Client: A proline sits among leucines and a valine on a mostly helical face of my target, amidophosphoribosyltransferase from Burkholderiales. I have a 63-residue minibinder for that site.

Target: MAMAPGDRCCGRCRRQRPAYDATVTAADYALPVDRLVLQLKFGARLAHARLFGELLAAAWQASSQPSLPQLLCPVPLGPRRLAERGFNQALEIARPLGRALGVPVRARLAQRQQDTPPQSSLDWGQRAANVARAFTLDSEAALYGRHVGLVDDVMSSGATLQALALACKQAGAARVSNLVFARTPPETHQY

Starting binder: MDVTDKLLEKLARALLELYPDEIPRGKSAEVEVGLNAKGYTPVITVTKDAEGRLSARIERRPR

Co-folded model of the target and the binder:
């Protein structure tokens, strides 16, 4: 007797679901918004960070999310890019966002690790662990049962937010929401 | 004017500070803003006229 279609679930796709539970954005990352984001990143136009944070707070309040994050975590910039840029734009957005929502910002909750090149692929399990270790969380983060809001300026593939959300979930967070000013429009084909 | 309207005006002003290489003369670019809680979608349209002058318009489009 053939099995019912539902019994042949792929099974292995449980790790394909995003670790983050929701994403709220204020705009698509396209002309002319992309130029505003570039002016923040490279022109040091920090006044834009306040505008972005306030717009994102309004977008969150307009959304139908079931709960407010209890803390905001800016996506950390790697040490090389921080040295080149002189500031973390995600933190600069998170501050006015947190003030508008009444949510504390945990500026140093997460740090981005600089991975050393892996040894030869003798241990296939370490590839999955390397993704999980892209970020280090503060040992006193106290995330168990919490709703964490991850803040960034732009989301494209979502790989960075996925890695950070996974780290938060592994530390016991109950819910992770992305609060990102702009994201690449989703209509684009698979190409 | 409520807080949302003031934010949309600030966004429109920031968009007008863009220097013009990205919008050709006689063309427009639209920004849909994710503030659609009241049955409308705010849209900011930035237009560059034939003389190279930039302007912005804020519209509320019904959903």
């Amino acid at each position: 007797m053939a099995m019912a279609p539902g019994d042949r679930c792929c099974g292995r796709c449980r790790r394909q679901r995003p670790a983050y539970d929701a994403t709220v954005t204020a705009a698509d990352y396209a002309l002319p918004v992309d130029r505003l984001v570039l002016q923040l990143k490279f022109g040091a136009r920090l006044a834009h960070a306040r505008l972005f944070g306030e717009l994102l707070a309004a977008a969150w309040q307009a959304s139908s999310q079931p709960s407010l994050p209890q803390l905001l975590c800016p996506v950390p910039l790697g040490p090389r890019r921080l040295a080149e840029r002189g500031f973390n734009q995600a933190l600069e957005i998170a501050r006015p966002l947190g003030r508008a929502l009444g949510v504390p910002v945990r500026a140093r909750l997460a740090q981005r690790q600089q991975d050393t090149p892996p040894q030869s692929s003798l241990d296939w399990g370490q590839r999955a662990a390397n993704v999980a270790r892209a970020f280090t969380l503060d040992s006193e983060a106290a995330l168990y049962g919490r709703h964490v809001g991850l803040v960034d300026d732009v989301m494209s593939s979502g790989a960075t937010l996925q890695a950070l959300a996974l780290a938060c979930k592994q530390a016991g967070a109950a819910r992770v929401s992305n609060l990102v000013f702009a994201r690449t429009p989703p209509e684009t084909h698979q190409y | 004017m409520d807080v949302t309207d003031k934010l949309l005006e600030k966004l429109a002003r920031a968009l007008l500070e863009l220097y013009p290489d990205e919008i050709p003369r006689g063309k427009s670019a639209e920004v849909e803003v994710g503030l659609n809680a009241k049955g409308y979608t705010p849209v900011i349209t930035v237009t560059k006229d034939a003389e190279g002058r930039l302007s912005a318009r804020i519209e509320r489009r019904p959903r």

Consultant: That is target P32, and your binder's first helix runs past it toward target L51 and L55. All structures and outcomes here are computational predictions from modelled interfaces, not measurements. Each step is compared with the reference, the best design so far.

Client: Take V3I, Y19F, V31I and V46I together. Of these binder residues only V31 has steady contacts, with target P32 and V33.

Consultant: The set ranks worse. F19 reaches target P32, while I31 keeps P32 but loses V33. That trade may be costly, though no single replacement can be blamed.

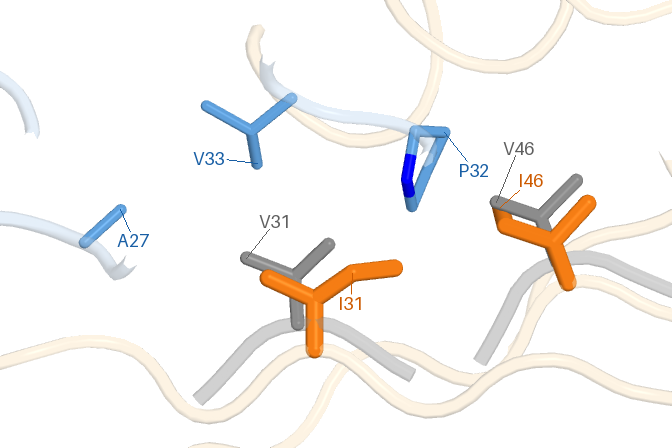
V31I and V46I with target A27, P32 and V33; old side chains are gray, new ones orange and target residues blue. Each close-up shows one of several predicted models, with close polar atoms joined by dashes; a bond that most other predictions lack is treated as absent in the text.

Client: What about D2S, at a loop position with no lasting target contact?

Consultant: The ranking hardly moves, so we keep the start. Serine makes no steady contact either, and the charge seems dispensable.

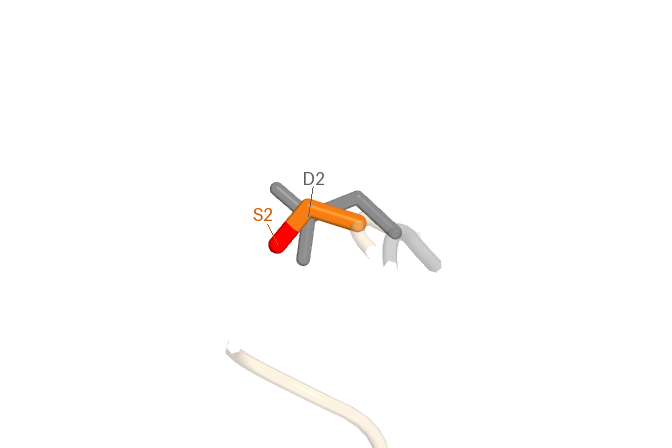
D2S, with no target residue near enough to draw.

Client: And V33I? This binder loop valine grazes target A26 and L55.

Consultant: Predicted affinity falls. Isoleucine only brushes A26, so its extra carbon buys no packing and may fit the loop poorly.

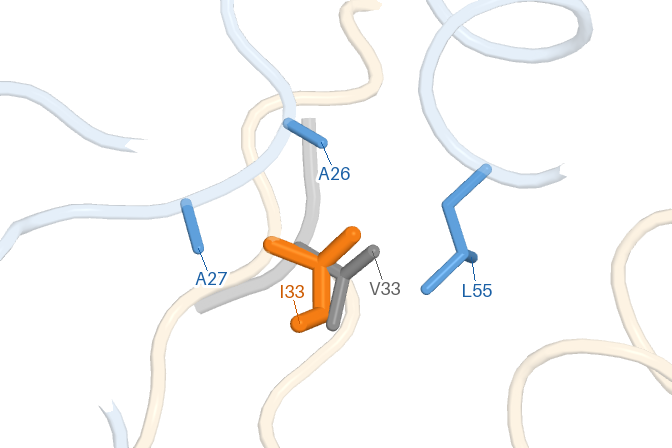
V33I with target A26, A27 and L55.

Client: Next is L11W, where the helix rests against target L51 and L55.

Consultant: The calculation strongly disfavors it. Tryptophan reaches target A27, V33, L55 and F181, but gives up L51, and binder L7 loses L55. The large ring probably disturbs how the helix sits.

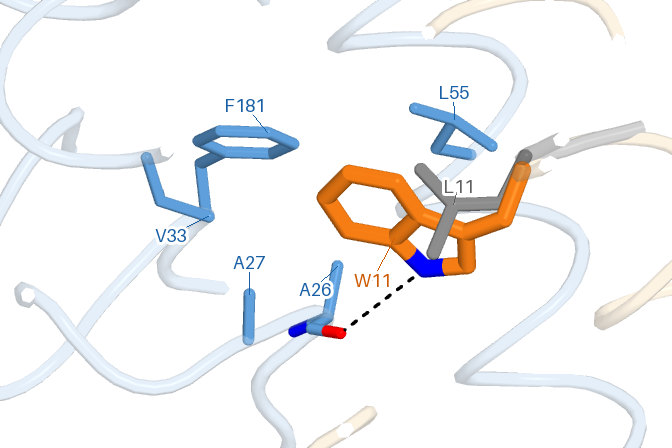
L11W with target A27, V33, L55 and F181, the old binder overlaid on the new pose.

Client: Consider A29G, E32R, N36W and A37Y. Binder A37 lies against target A62, which N36 skims; on the strand, A29 skims target L31 and P32, and E32 target A26 to D28.

Consultant: That design is much less likely to bind, by the model. Only Y37 still touches the target, faintly at A62, and binder V31 loses target V33. The aromatics seem to find nowhere to settle, and glycine may loosen the strand.

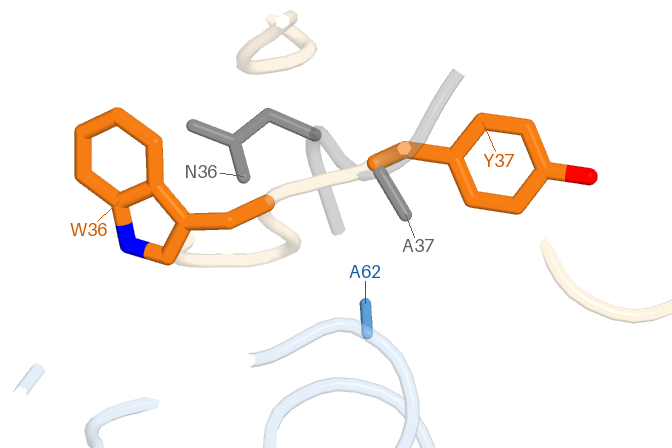
N36W and A37Y with target A62.

Client: How does L7W fare? That helix leucine leans on target E54 and L55.

Consultant: It ranks far worse. The model cannot place the binder reliably, perhaps because the ring is too bulky there.

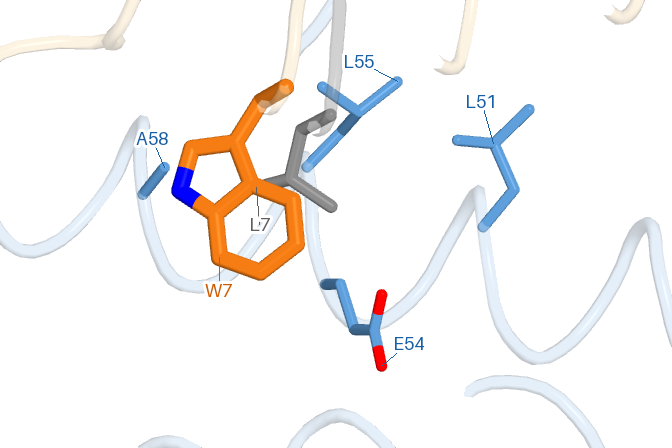
L7W with target L51, E54, L55 and A58.

Client: E22K reverses a charge. The helix glutamate touches target L31 and forms a salt bridge with target R35.

Consultant: Predicted affinity holds roughly level, and the reference stays. Lysine keeps L31 but puts a positive charge beside R35. New packing, binder P20 on target P32 and binder L35 on target L55, may compensate, or the bridge may be worth little.

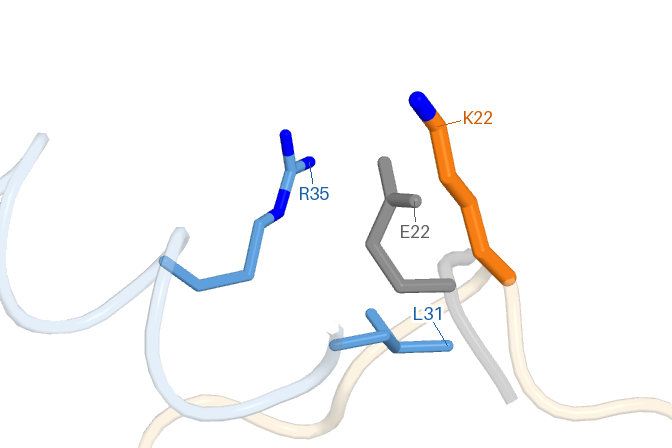
E22K with target L31 and R35.

Client: Suppose the helix takes L11I, A14D, L15M and L18V. L11 meets target L51 and L55, L15 meets P32 and L36, and L18 meets R35, L36 and Q39. A14 grazes L36, H48 and L51.

Consultant: Predicted affinity falls steeply. The binder adopts a different pose, with I11 over at target P32 and L36, M15 keeping only P32, and V18 only R35. Reshaping these leucines while adding a charge beside target L36 probably spoils the hydrophobic fit.

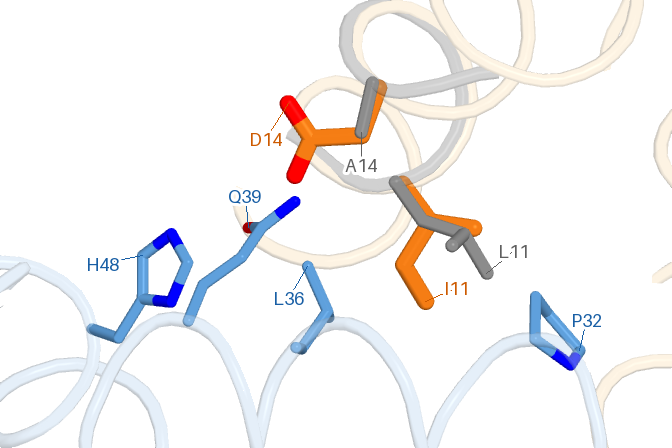
L11I and A14D with target P32, L36, Q39 and H48, the old binder overlaid on the new pose.

Client: Now L11Y, A14V, E17P and L35I. L11 and A14 start with those same contacts, E17 pairs with target R45, and loop residue L35 covers target A58 and A59.

Consultant: This is disfavored by the calculation. Y11 and V14 both pack against target L36 and L51, and I35 against L55, but the pose shifts. The R45 salt bridge goes, as does binder G34's backbone hydrogen bond to target A26. Proline, lacking an amide hydrogen, may also disrupt the helix.

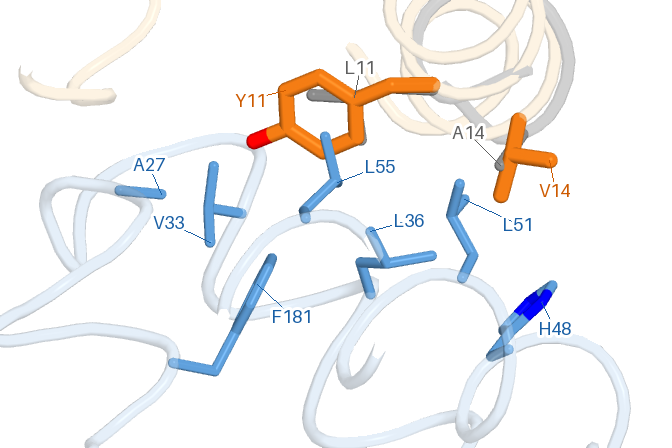
L11Y and A14V with target L36, H48, L51 and L55.

Client: What does L7V do to the spot facing target E54 and L55?

Consultant: Binding becomes far less likely, by the model. Again no dependable pose emerges. Valine is shorter and tryptophan larger, which suggests that leucine's size and shape both matter.

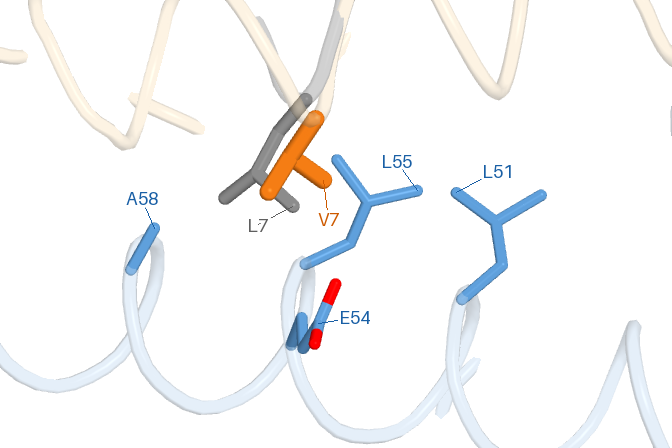
L7V with target L51, E54, L55 and A58.

Client: And K10R, on the helix, where lysine lies along target L51?

Consultant: It ranks better and becomes the reference. Arginine keeps L51 and adds a salt bridge to target E54. Its longer reach and broad charged tip plausibly allow that pairing, outweighing the nearby positive charge of target R50.

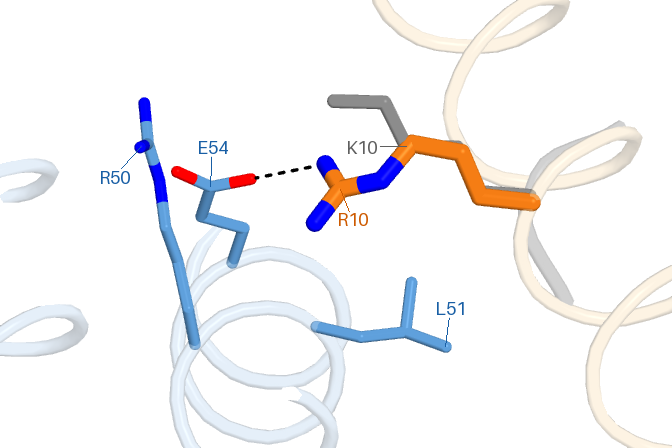
K10R with target R50, L51 and E54.

Client: From there, take L7A, A14D, L15F and E32L. In this reference L7 touches target E54, A14 touches L36, L15 touches P32 and L36, and E32 skims A26 to D28.

Consultant: The combination ranks far worse. D14 hydrogen-bonds to target H48, A7 meets target L51 and L55, and F15 meets target L31, P32 and R35. But the binder shifts, R10 loses its salt bridge, and L11 leaves target L55. The new contacts apparently cannot repay those losses.

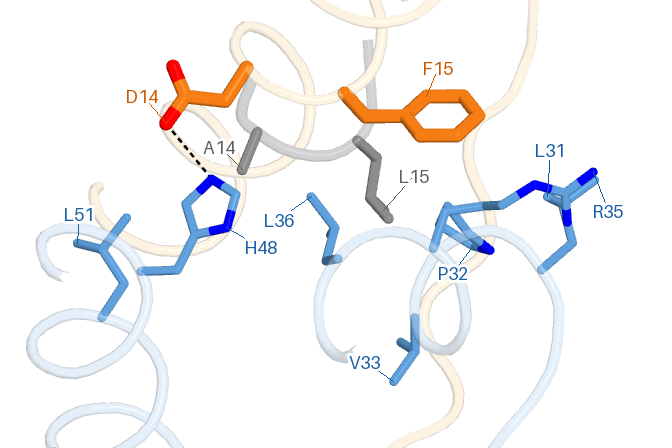
L15F and A14D with target P32, R35, L36 and H48.

Client: What of L54F, on the binder's third strand, without steady target contact?

Consultant: Predicted affinity rises, so it joins K10R in the reference. Phenylalanine has no steady contact either, yet binder L15 gains target V33 and L18 gains P32. It may act through the binder's own packing; its contacts offer no direct explanation.

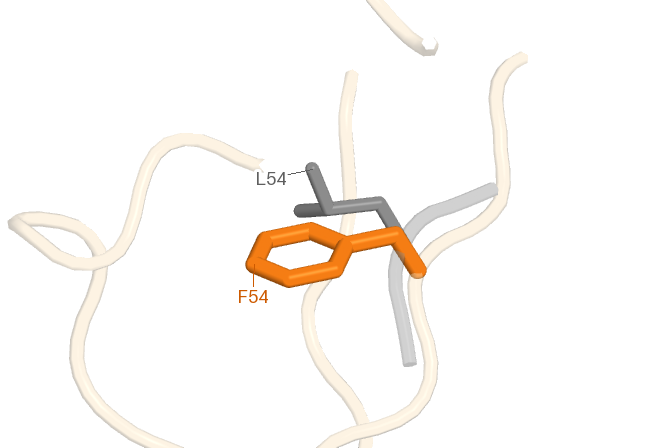
L54F, with no target residue close enough to show.

Client: Then E17D? In the current reference, that helix glutamate has no lasting partner.

Consultant: It ranks about the same and is not kept. Aspartate finds no partner either, so shortening the acid seems to matter little.

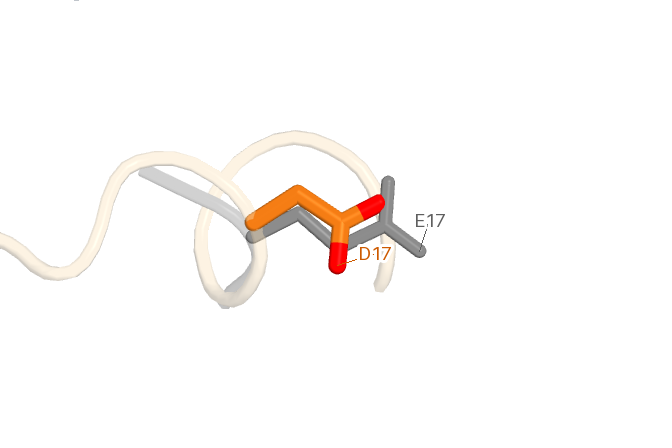
E17D, with no target residue within drawing range.

Client: Consider L15I, L18F, I23S and L35A. L15 covers target P32, V33 and L36; L18 covers P32, R35, L36 and Q39. In the loops, I23 brushes target L31, and L35 sits on target L55, A58 and A59.

Consultant: The model makes this less likely to bind. I15 keeps only P32, F18 moves toward target Q39, R45 and H48, S23 loses contact, and A35 merely grazes the surface. Binder E17 regains its salt bridge while E22 loses its own. Thinner hydrophobic coverage, especially of target L36, is a plausible cause.

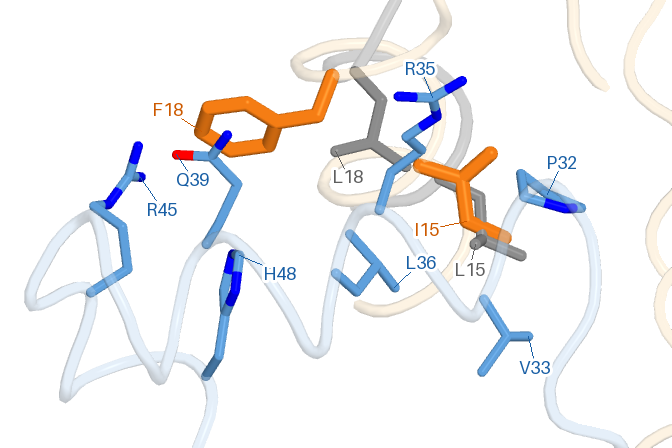
L18F and L15I with target P32, L36, Q39, R45 and H48.

Client: How about P20A, K27E, V31I and G34P? Binder P20 touches target P32, V31 touches P32 and V33, G34's backbone bonds to A26, and K27 has no steady contact.

Consultant: The calculation favors it, and all four carry forward. The pose shifts: P34 packs on target D28 and V33, with a backbone hydrogen bond to D28, and binder M1 settles on target A26, A58 and A59. I31 keeps P32, A20 and E27 make no steady contact, and some helix packing is lost. Proline may stiffen the loop usefully, but nothing isolates its share.

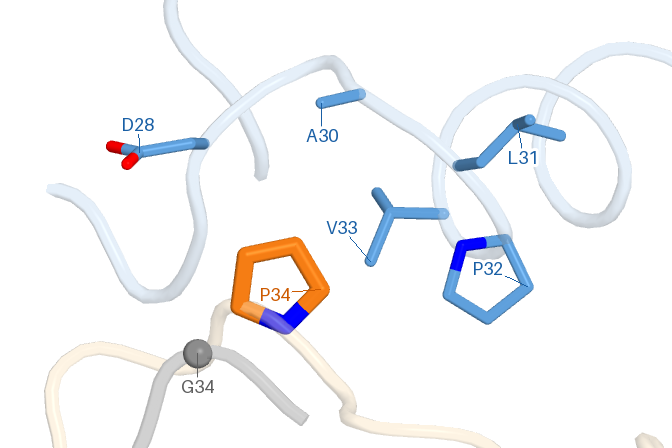
G34P with target D28, P32 and V33, the old binder overlaid on the new pose.

Client: Which design comes out best overall?

Consultant: That one, carrying K10R, P20A, K27E, V31I, G34P and L54F. It ranks far better than the start, with a confidently predicted interface.

Final binder: MDVTDKLLERLARALLELYADEIPRGESAEIEVPLNAKGYTPVITVTKDAEGRFSARIERRPR

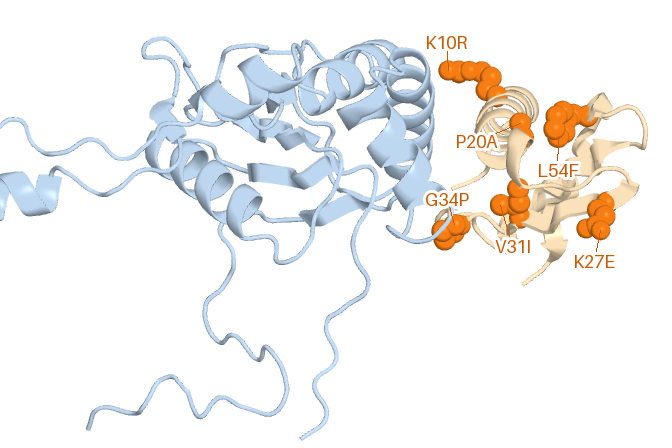
The whole final complex, target pale blue and binder pale orange, with side chains that differ from the start as orange spheres.

Client: So what does this target want?

Consultant: The predictions favor a helical stripe of leucines at binder 7, 11, 15 and 18, covering target L55, L51, L36 and P32. The evidence is firmest at 7 and 11, since 15 and 18 change only in groups. They favor arginine at binder 10 to pair with target E54, and phenylalanine at binder 54, apparently as indirect support. Acids at binder 17 and 22 pair with target R45 and R35, though both positions seem forgiving.

Beside the helix, the best model has binder Y19 and I31 on target P32, L35 on target L55, and P34 and N36 hydrogen-bonding to the target's T25 to D28 stretch. The predictions argue against tryptophan at binder 7 or 11, valine at 7, isoleucine at 33, and extra contacts that come at the price of unseating the helix.